# Reading a nanobody interface, swap by swap

The surface this nanobody covers combines a helical stretch, several strands and the loop at the end of the target chain, with hydrophobic side chains set among polar and charged ones. It belongs to 2-amino-4-hydroxy-6-hydroxymethyldihydropteridine pyrophosphokinase from Bacteroidales.

Target sequence: MNRAIVCLGSNVPGGKLLVKKSCVEIRGLVSSAKFSSCYETVPVSSIPQPNYHNCVGVLETELEFEDLFRIFKEMEKAAGRTPGGKKVGIVPLDIDIAMWNDEIKKPRDMMQDYMQIGLMELNDPSCRLVK

Starting nanobody: EVQLVESGGGLVQAGGSLRLSCAASGFNFILNLMYWYRQAPGKQRVVVASILLNGNTRYSNSVKGRFTISRDNAKNTVYLQMNSLKPEDTAVYYCARKRILRPDEPLHWGQGTQVTVSS

Folding the sequences together gives this model.
């Protein structure tokens, strides 16, 4: 059984709903999934672009990394993600595998606020703690 | 073996300060969320502060502005700086950790350190 931490993001109109639908689709693909709420964040990129809606998930799956990665790339493509759009800050859907078992796949992303918000929500009774 | 060892507790006058330390070993410290909890006599153990992997901090309303949590990843150590202490801060203070890949796993606790604030 493999474990993954994933982060979904979208900065396009209707992106919050698209992220939520994608979480439902992922839940049907894996053995178990636990997702944070879908929250809004400011972009970390220097390219001018709209705010993101993000969701973080912890997954259990019998799939291998390469298989899950391929599925996520197809989901991104189906949502309209293109390399040209990314270069100008248009991200219809981004689904990243940030951690796979004990390996950090995305060390820069793991440290960003958009990642940490979701991780805290999943792992902490943060309703009793404030910033 | 996972170990969390708190130190720095003691007796202090109201308005005083203490700094607690929690030395961690037996796990990958940078992949864990770290917490301070406290348990006053006859009360439930409650969360006081947490610190995220990137150093961002959160506090209970009762300690915000007076307590500061920090972590030193090079030393595998978590700190709690407690300022403007009040008698109601009297409690056993516990360090705790949680693995980010295991959201349903119970917290792992240290042994605790007693803090007593006299009026």
């Amino acid at each position: 059984m493999n474990r993954a931490i994933v982060c979904l993001g979208s900065n396009v109109p209707g992106g919050k709903l698209l992220v939520k639908k994608s979480c439902v689709e992922i839940r049907g693909l894996v053995s178990s999934a636990k997702f944070s709420s879908c929250y809004e964040t400011v972009p970390v990129s220097s390219i001018p672009q709209p705010n993101y809606h993000n969701c973080v998930g912890v997954l259990e799956t019998e799939l291998e990394f390469e298989d899950l990665f391929r599925i996520f790339k197809e989901m991104e493509k189906a949502a309209g993600r293109t390399p040209g759009g990314k270069k100008v800050g248009i991200v219809p859907l981004d689904i990243d595998i940030a951690m796979w078992n004990d390996e950090i796949k995305k060390p820069r992303d793991m440290m960003q606020d958009y990642m940490q918000i979701g991780l805290m929500e999943l792992n902490d009774p943060s309703c009793r703690l404030v910033k | 073996e996972v170990q969390l060892v708190e130190s720095g507790g003691g007796l202090v006058q109201a308005g005083g300060s203490l700094r607690l330390s929690c030395a961690a070993s037996g796990f990958n410290f940078i992949l864990n969320l770290m917490y301070w909890y406290r348990q006053a006599p006859g009360k439930q153990r409650v969360v006081v502060a947490s610190i995220l992997l990137n150093g961002n901090t959160r506090y209970s309303n009762s300690v915000k502005g007076r307590f500061t949590i920090s972590r030193d990843n090079a030393k595998n150590t978590v700190y709690l700086q407690m300022n403007s202490l009040k008698p109601e801060d009297t409690a056993v203070y516990y360090c705790a950790r949680k693995r980010i890949l295991r959201p349903d796993e119970p917290l792992h606790w240290g042994q605790g350190t007693q803090v007593t604030v006299s009026s």

Residues are numbered sequentially along each chain, not by an antibody scheme. The structures, and every verdict on whether binding rises, falls or holds, are computed rather than measured. Each trial alters the current lead, the best design so far, beginning with the starting nanobody.

## Trial 1: L33->F, T57->S, K98->R

How does this variant bind compared with the current lead?

Result: It is predicted to bind about as well, so the lead stays. In CDR1, F33 keeps leucine's contact with target N123 and adds L119. In CDR3, R98 only grazes target N123, where lysine rests against it. Position 57 remains peripheral. A gain and a loss may be cancelling.

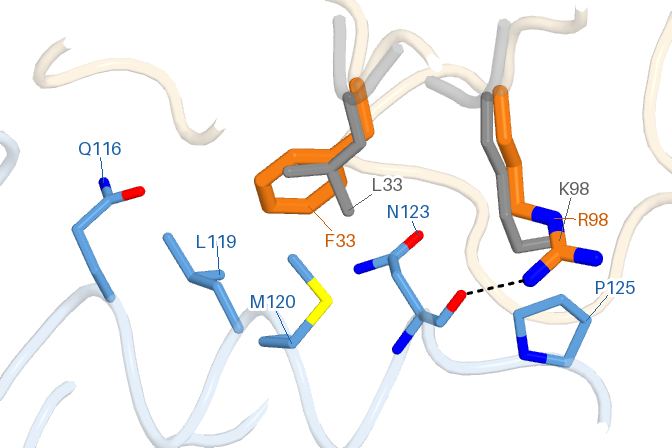
L33->F and K98->R near target L119, N123 and P125, with old side chains gray, new ones orange and target residues blue. Dashes in these pictures mark polar contacts in a single prediction; a bond that most other predictions lack is treated as absent in the text.

## Trial 2: Y35->T, N54->H, Y59->V

Should we expect these swaps to leave binding intact, or change it?

Result: Change it for the worse, by prediction. T35 loses tyrosine's contact with target D124. In CDR2, H54 lacks asparagine's hydrogen bonds to target D113 and the M111 backbone, and neighbouring L53 and N56 lose theirs too. V59 preserves the backbone bond to target V130, so the other swaps seem the likelier causes.

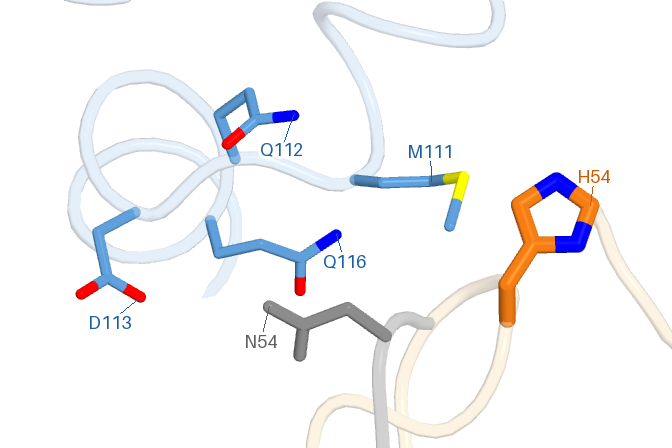
N54->H beside target M111, D113 and Q116.

## Trial 3: S50->I, L53->A, R58->D

If the current lead acquires these CDR2 swaps, which way does binding move?

Result: Sharply downward, the prediction says. The variant has no reliable placement, so its contacts cannot be read. In the lead, R58 lies against target L129 and V130. A short, acidic aspartate may suit that hydrophobic patch poorly, but no swap can be blamed alone.

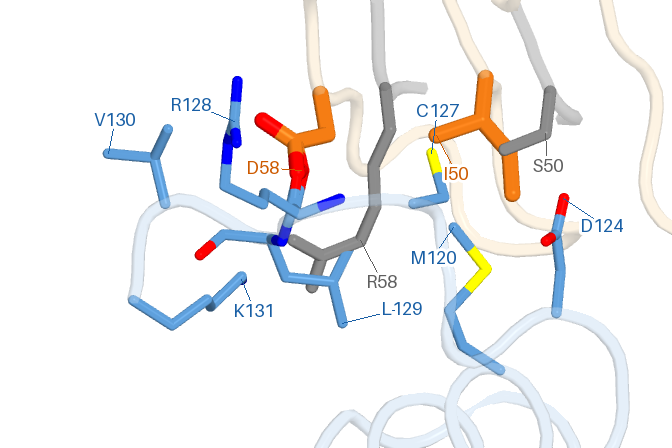
R58->D and S50->I with target M120, L129 and V130.

## Trial 4: R102->Y

What happens to binding if we go with R102->Y?

Result: Predicted binding improves, and Y102 joins the lead. The CDR3 arginine sits against target R3, placing positive charges together. Tyrosine keeps the contact without the charge, which probably relieves repulsion.

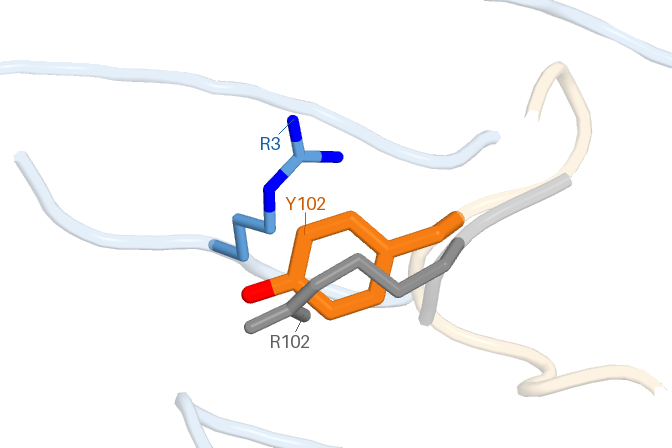
R102->Y beside target R3.

## Trial 5: P103->S

How does the P103->S variant compare with the current lead?

Result: It is predicted to bind far more weakly. In CDR3, proline nestles against target K34, V58 and L122, whereas serine reaches only L122. The ring probably supplies both a nonpolar surface and a constraint on the loop's shape.

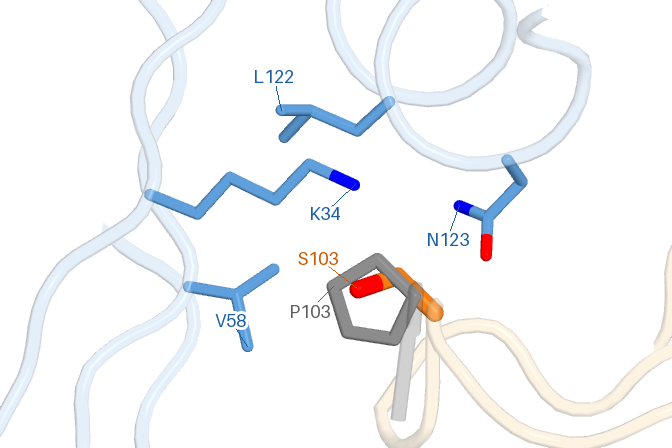
P103->S among target K34, V58 and L122.

## Trial 6: L101->M

Should we expect L101->M to preserve binding, or change it?

Result: Preserve it, as modelled, and leucine stays. Both CDR3 residues cover target I5 and M99 and bond to R3 through their backbone. Methionine trades target N101 for A4, and binder L31 slips off target M99. A flexible hydrophobe of similar size appears to serve equally well.

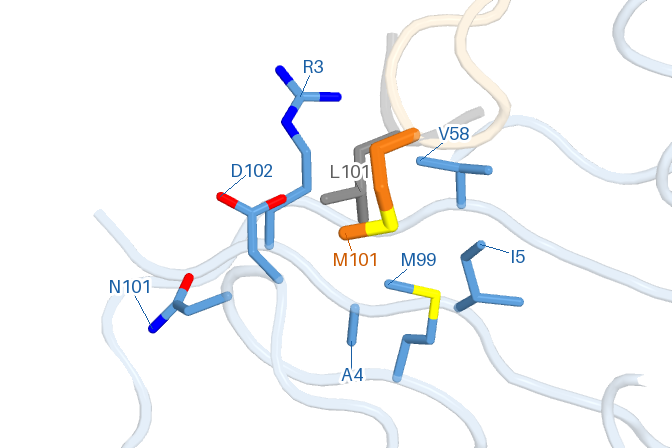
L101->M near target R3, A4, I5 and M99.

## Trial 7: L33->F, R58->K, R99->N

If the current lead takes these swaps, which direction does binding move?

Result: Upward, by prediction, and all three are carried forward. F33 spreads over target L119, M120 and N123, where leucine meets only N123. K58 retains arginine's packing but loses its hydrogen bond to the target L129 backbone, while position 99 hardly meets the target either way. The ring's wider coverage of the helix is a plausible cause, though this trial does not isolate it.

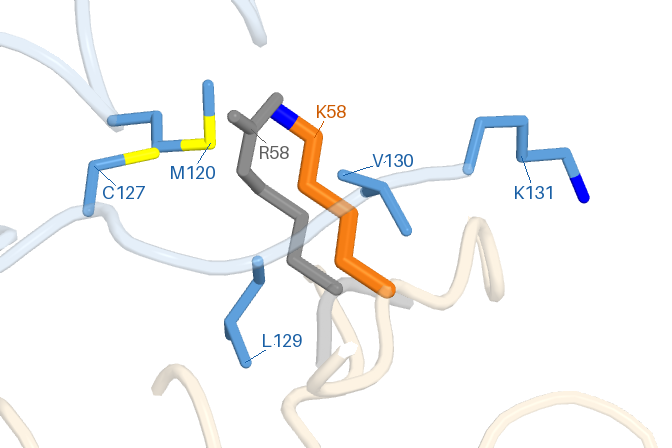
R58->K beside target M120, L129 and V130.

## Trial 8: N56->L

What happens to binding with N56->L?

Result: Very little in the prediction, and the lead keeps N56. Leucine replaces this CDR2 residue's hydrogen bond to target D113 with simple packing, while binder V47 and K58 lose contacts with the target's terminal loop. The bond looks dispensable, perhaps because binder N54 also engages that aspartate.

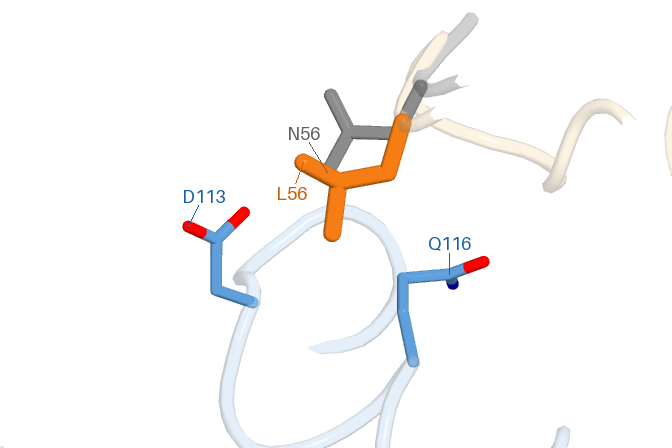
N56->L near target D113 and Q116.

## Trial 9: I100->L

How well does the I100->L variant bind relative to the current lead?

Result: More weakly, as computed. In CDR3, isoleucine touches target I5, L119 and N123, but leucine retains only N123. Binder N56 also loses its bond to target D113. These side chains are the same size, so the position of the branch probably matters.

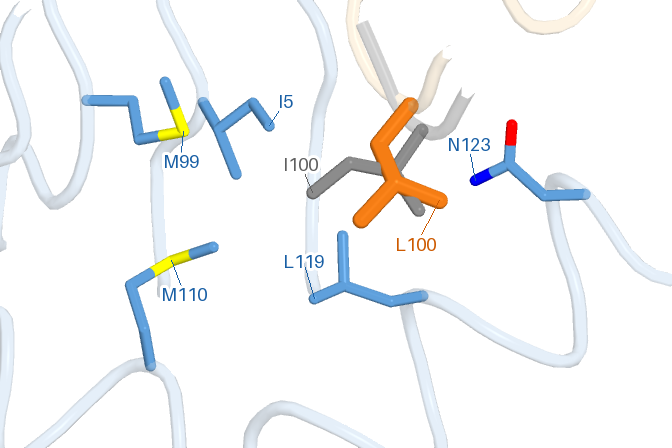
I100->L with target I5, L119 and N123.

## Trial 10: K58->R

Should we expect K58->R to leave binding intact, or alter it?

Result: Alter it for the better, by prediction, so the starting arginine returns to the lead. Both residues lie on target M120 and L129, but arginine's guanidinium group can reach the L129 backbone with a hydrogen bond. Binder Y35 also gains a bond to target D124. This suggests that trial 7 succeeds despite its lysine.

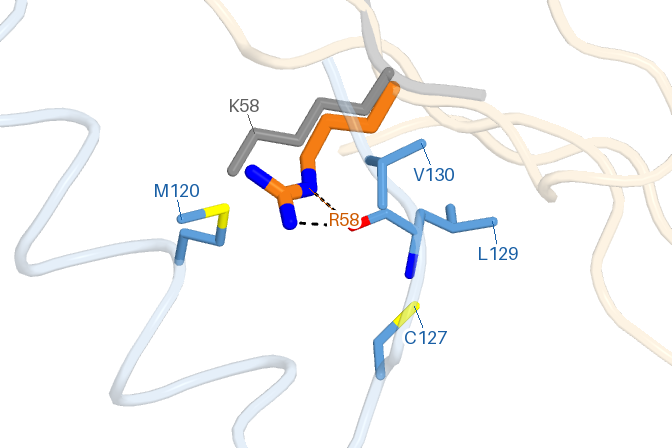
K58->R beside target M120 and L129.

## Trial 11: S50->I, L53->W, N56->H

Suppose the current lead acquires these CDR2 swaps: where does binding go?

Result: Downward, in the model. I50 gains contact with target M120 and L129, W53 bonds to the target M110 backbone, and H56 bonds to target Q116 instead of D113. Meanwhile binder N54 exchanges its bonds to target M111 and D113 for one to Q116. The larger residues may displace a well-fitted loop.

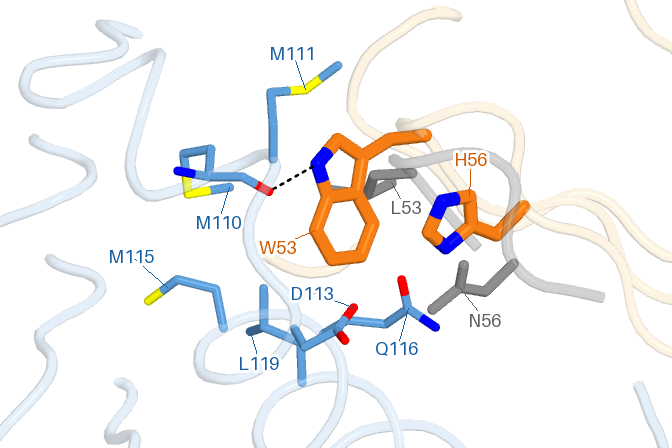
L53->W and N56->H near target M110, D113 and Q116.

## Trial 12: L101->F

What happens to binding if we choose L101->F?

Result: Predicted binding gets much weaker. Phenylalanine keeps leucine's contacts and adds packing on target R3, A4 and N101, but binder L31, L53 and I100 lose touch with target I104, M111 and N123, respectively. Since methionine is tolerated, the rigid ring may be too bulky to settle without shifting its surroundings.

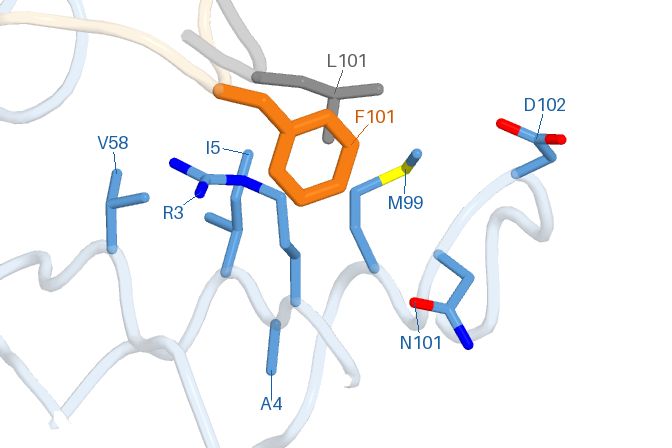
L101->F among target R3, I5, M99 and N101.

## Trial 13: L53->I, R58->K, K98->R

How does this variant's binding compare with the current lead's?

Result: It is predicted to be far weaker. I53 loses the backbone bond to target Q116, and K58 lets go of target L129 and merely brushes M120. R98 adds a bond to the target N123 backbone, but binder Y35 and N54 lose theirs to target D124 and D113. The cost may be shared among the swaps.

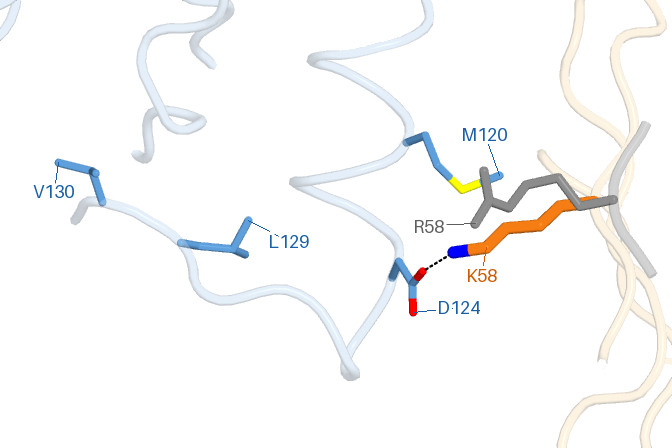
R58->K with target M120, D124 and L129.

## Trial 14: K98->R

Should we expect K98->R alone to change binding?

Result: Yes, for the worse, as computed. Arginine keeps lysine's contact with target N123 and adds a hydrogen bond to its backbone. However, binder I100 loses target N123, and binder R58 loses target M120. The new bond apparently does not repay the disturbed packing.

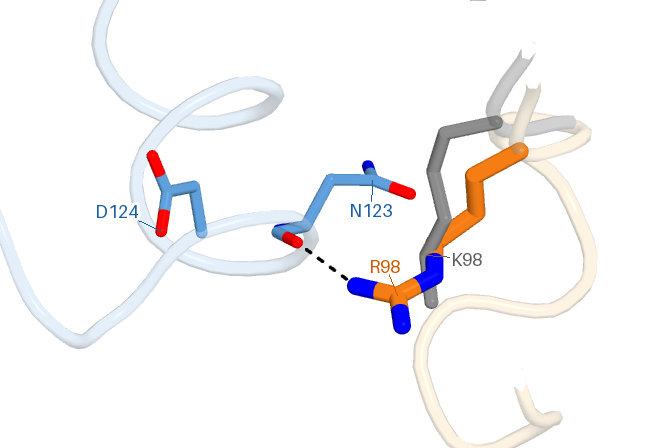
K98->R beside target N123 and D124.

## Trial 15: F33->I

If the current lead acquires F33->I, which way does binding move?

Result: Downward, by prediction. Like the original leucine, isoleucine meets only target N123, giving up L119 and M120. Nearby, binder Y35 loses its bond to target D124. Hydrophobicity alone seems less useful here than an aromatic ring's reach.

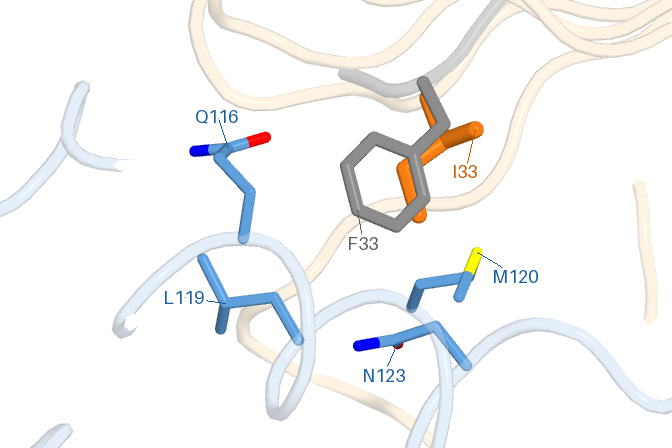
F33->I near target L119, M120 and N123.

## Trial 16: L52->Q, N56->H, R58->L

What happens to binding with these CDR2 swaps?

Result: Modelled binding gets far weaker. Q52 only skims target Q116, where leucine sits snugly, and H56 forfeits the bond to target D113. L58 lies along the target's terminal loop, but its side chain cannot bond to the L129 backbone. Because trial 8 tolerates losing the N56 bond, positions 52 and 58 are the stronger suspects.

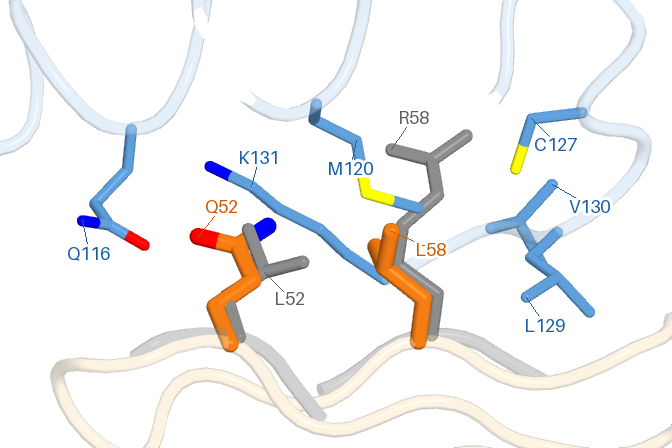
R58->L and L52->Q with target Q116, M120 and L129.

## Trial 17: F33->K

How does the F33->K variant bind compared with the current lead?

Result: Far more weakly, by prediction, and the lead stays. No dependable bound arrangement emerges, so the explanation is tentative. Lysine would put a charge where phenylalanine covers the hydrophobic target residues L119 and M120.

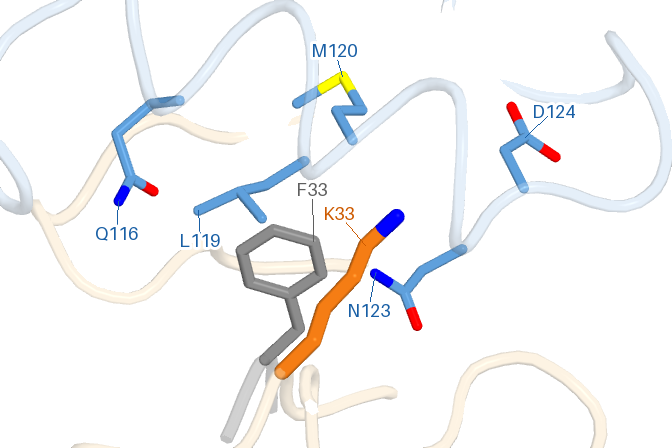
F33->K with target L119, M120 and N123.

## What this target wants from a binder

The best design overall carries L33->F, R99->N and R102->Y, and is predicted to bind far better than the start, with a confidently modelled interface. The contribution of N99 is never isolated.

Final sequence: EVQLVESGGGLVQAGGSLRLSCAASGFNFILNFMYWYRQAPGKQRVVVASILLNGNTRYSNSVKGRFTISRDNAKNTVYLQMNSLKPEDTAVYYCARKNILYPDEPLHWGQGTQVTVSS

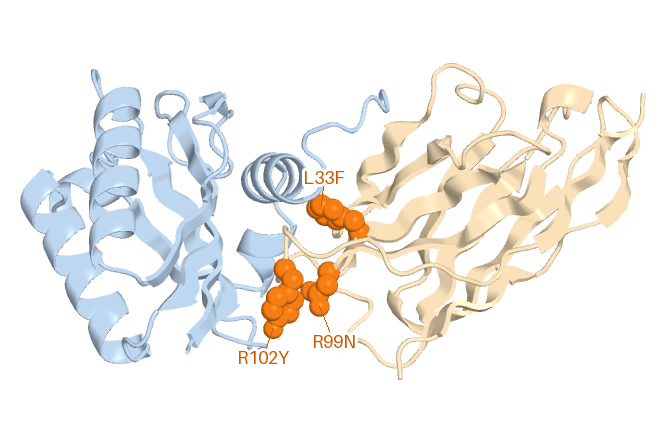
The final complex, with the target pale blue, the binder pale orange and side chains that differ from the start as orange spheres.

Against target L119, M120 and N123, the predictions favor phenylalanine at binder position 33 over a smaller or charged residue. Beside it, Y35 bonds to target D124.

In CDR2, they favor arginine at 58, which combines packing with a bond to the target L129 backbone. They also lean toward keeping L52, L53 and the hydrogen-bonding N54, although that evidence comes from combined swaps. Position 56 tolerates leucine.

In CDR3, they favor lysine over arginine at 98, beta-branched isoleucine at 100, leucine or methionine at 101, uncharged tyrosine at 102 and proline at 103. They argue against a positive charge facing target R3, a bulky ring at binder position 101, and larger side chains that gain local contacts while unsettling the rest of the interface.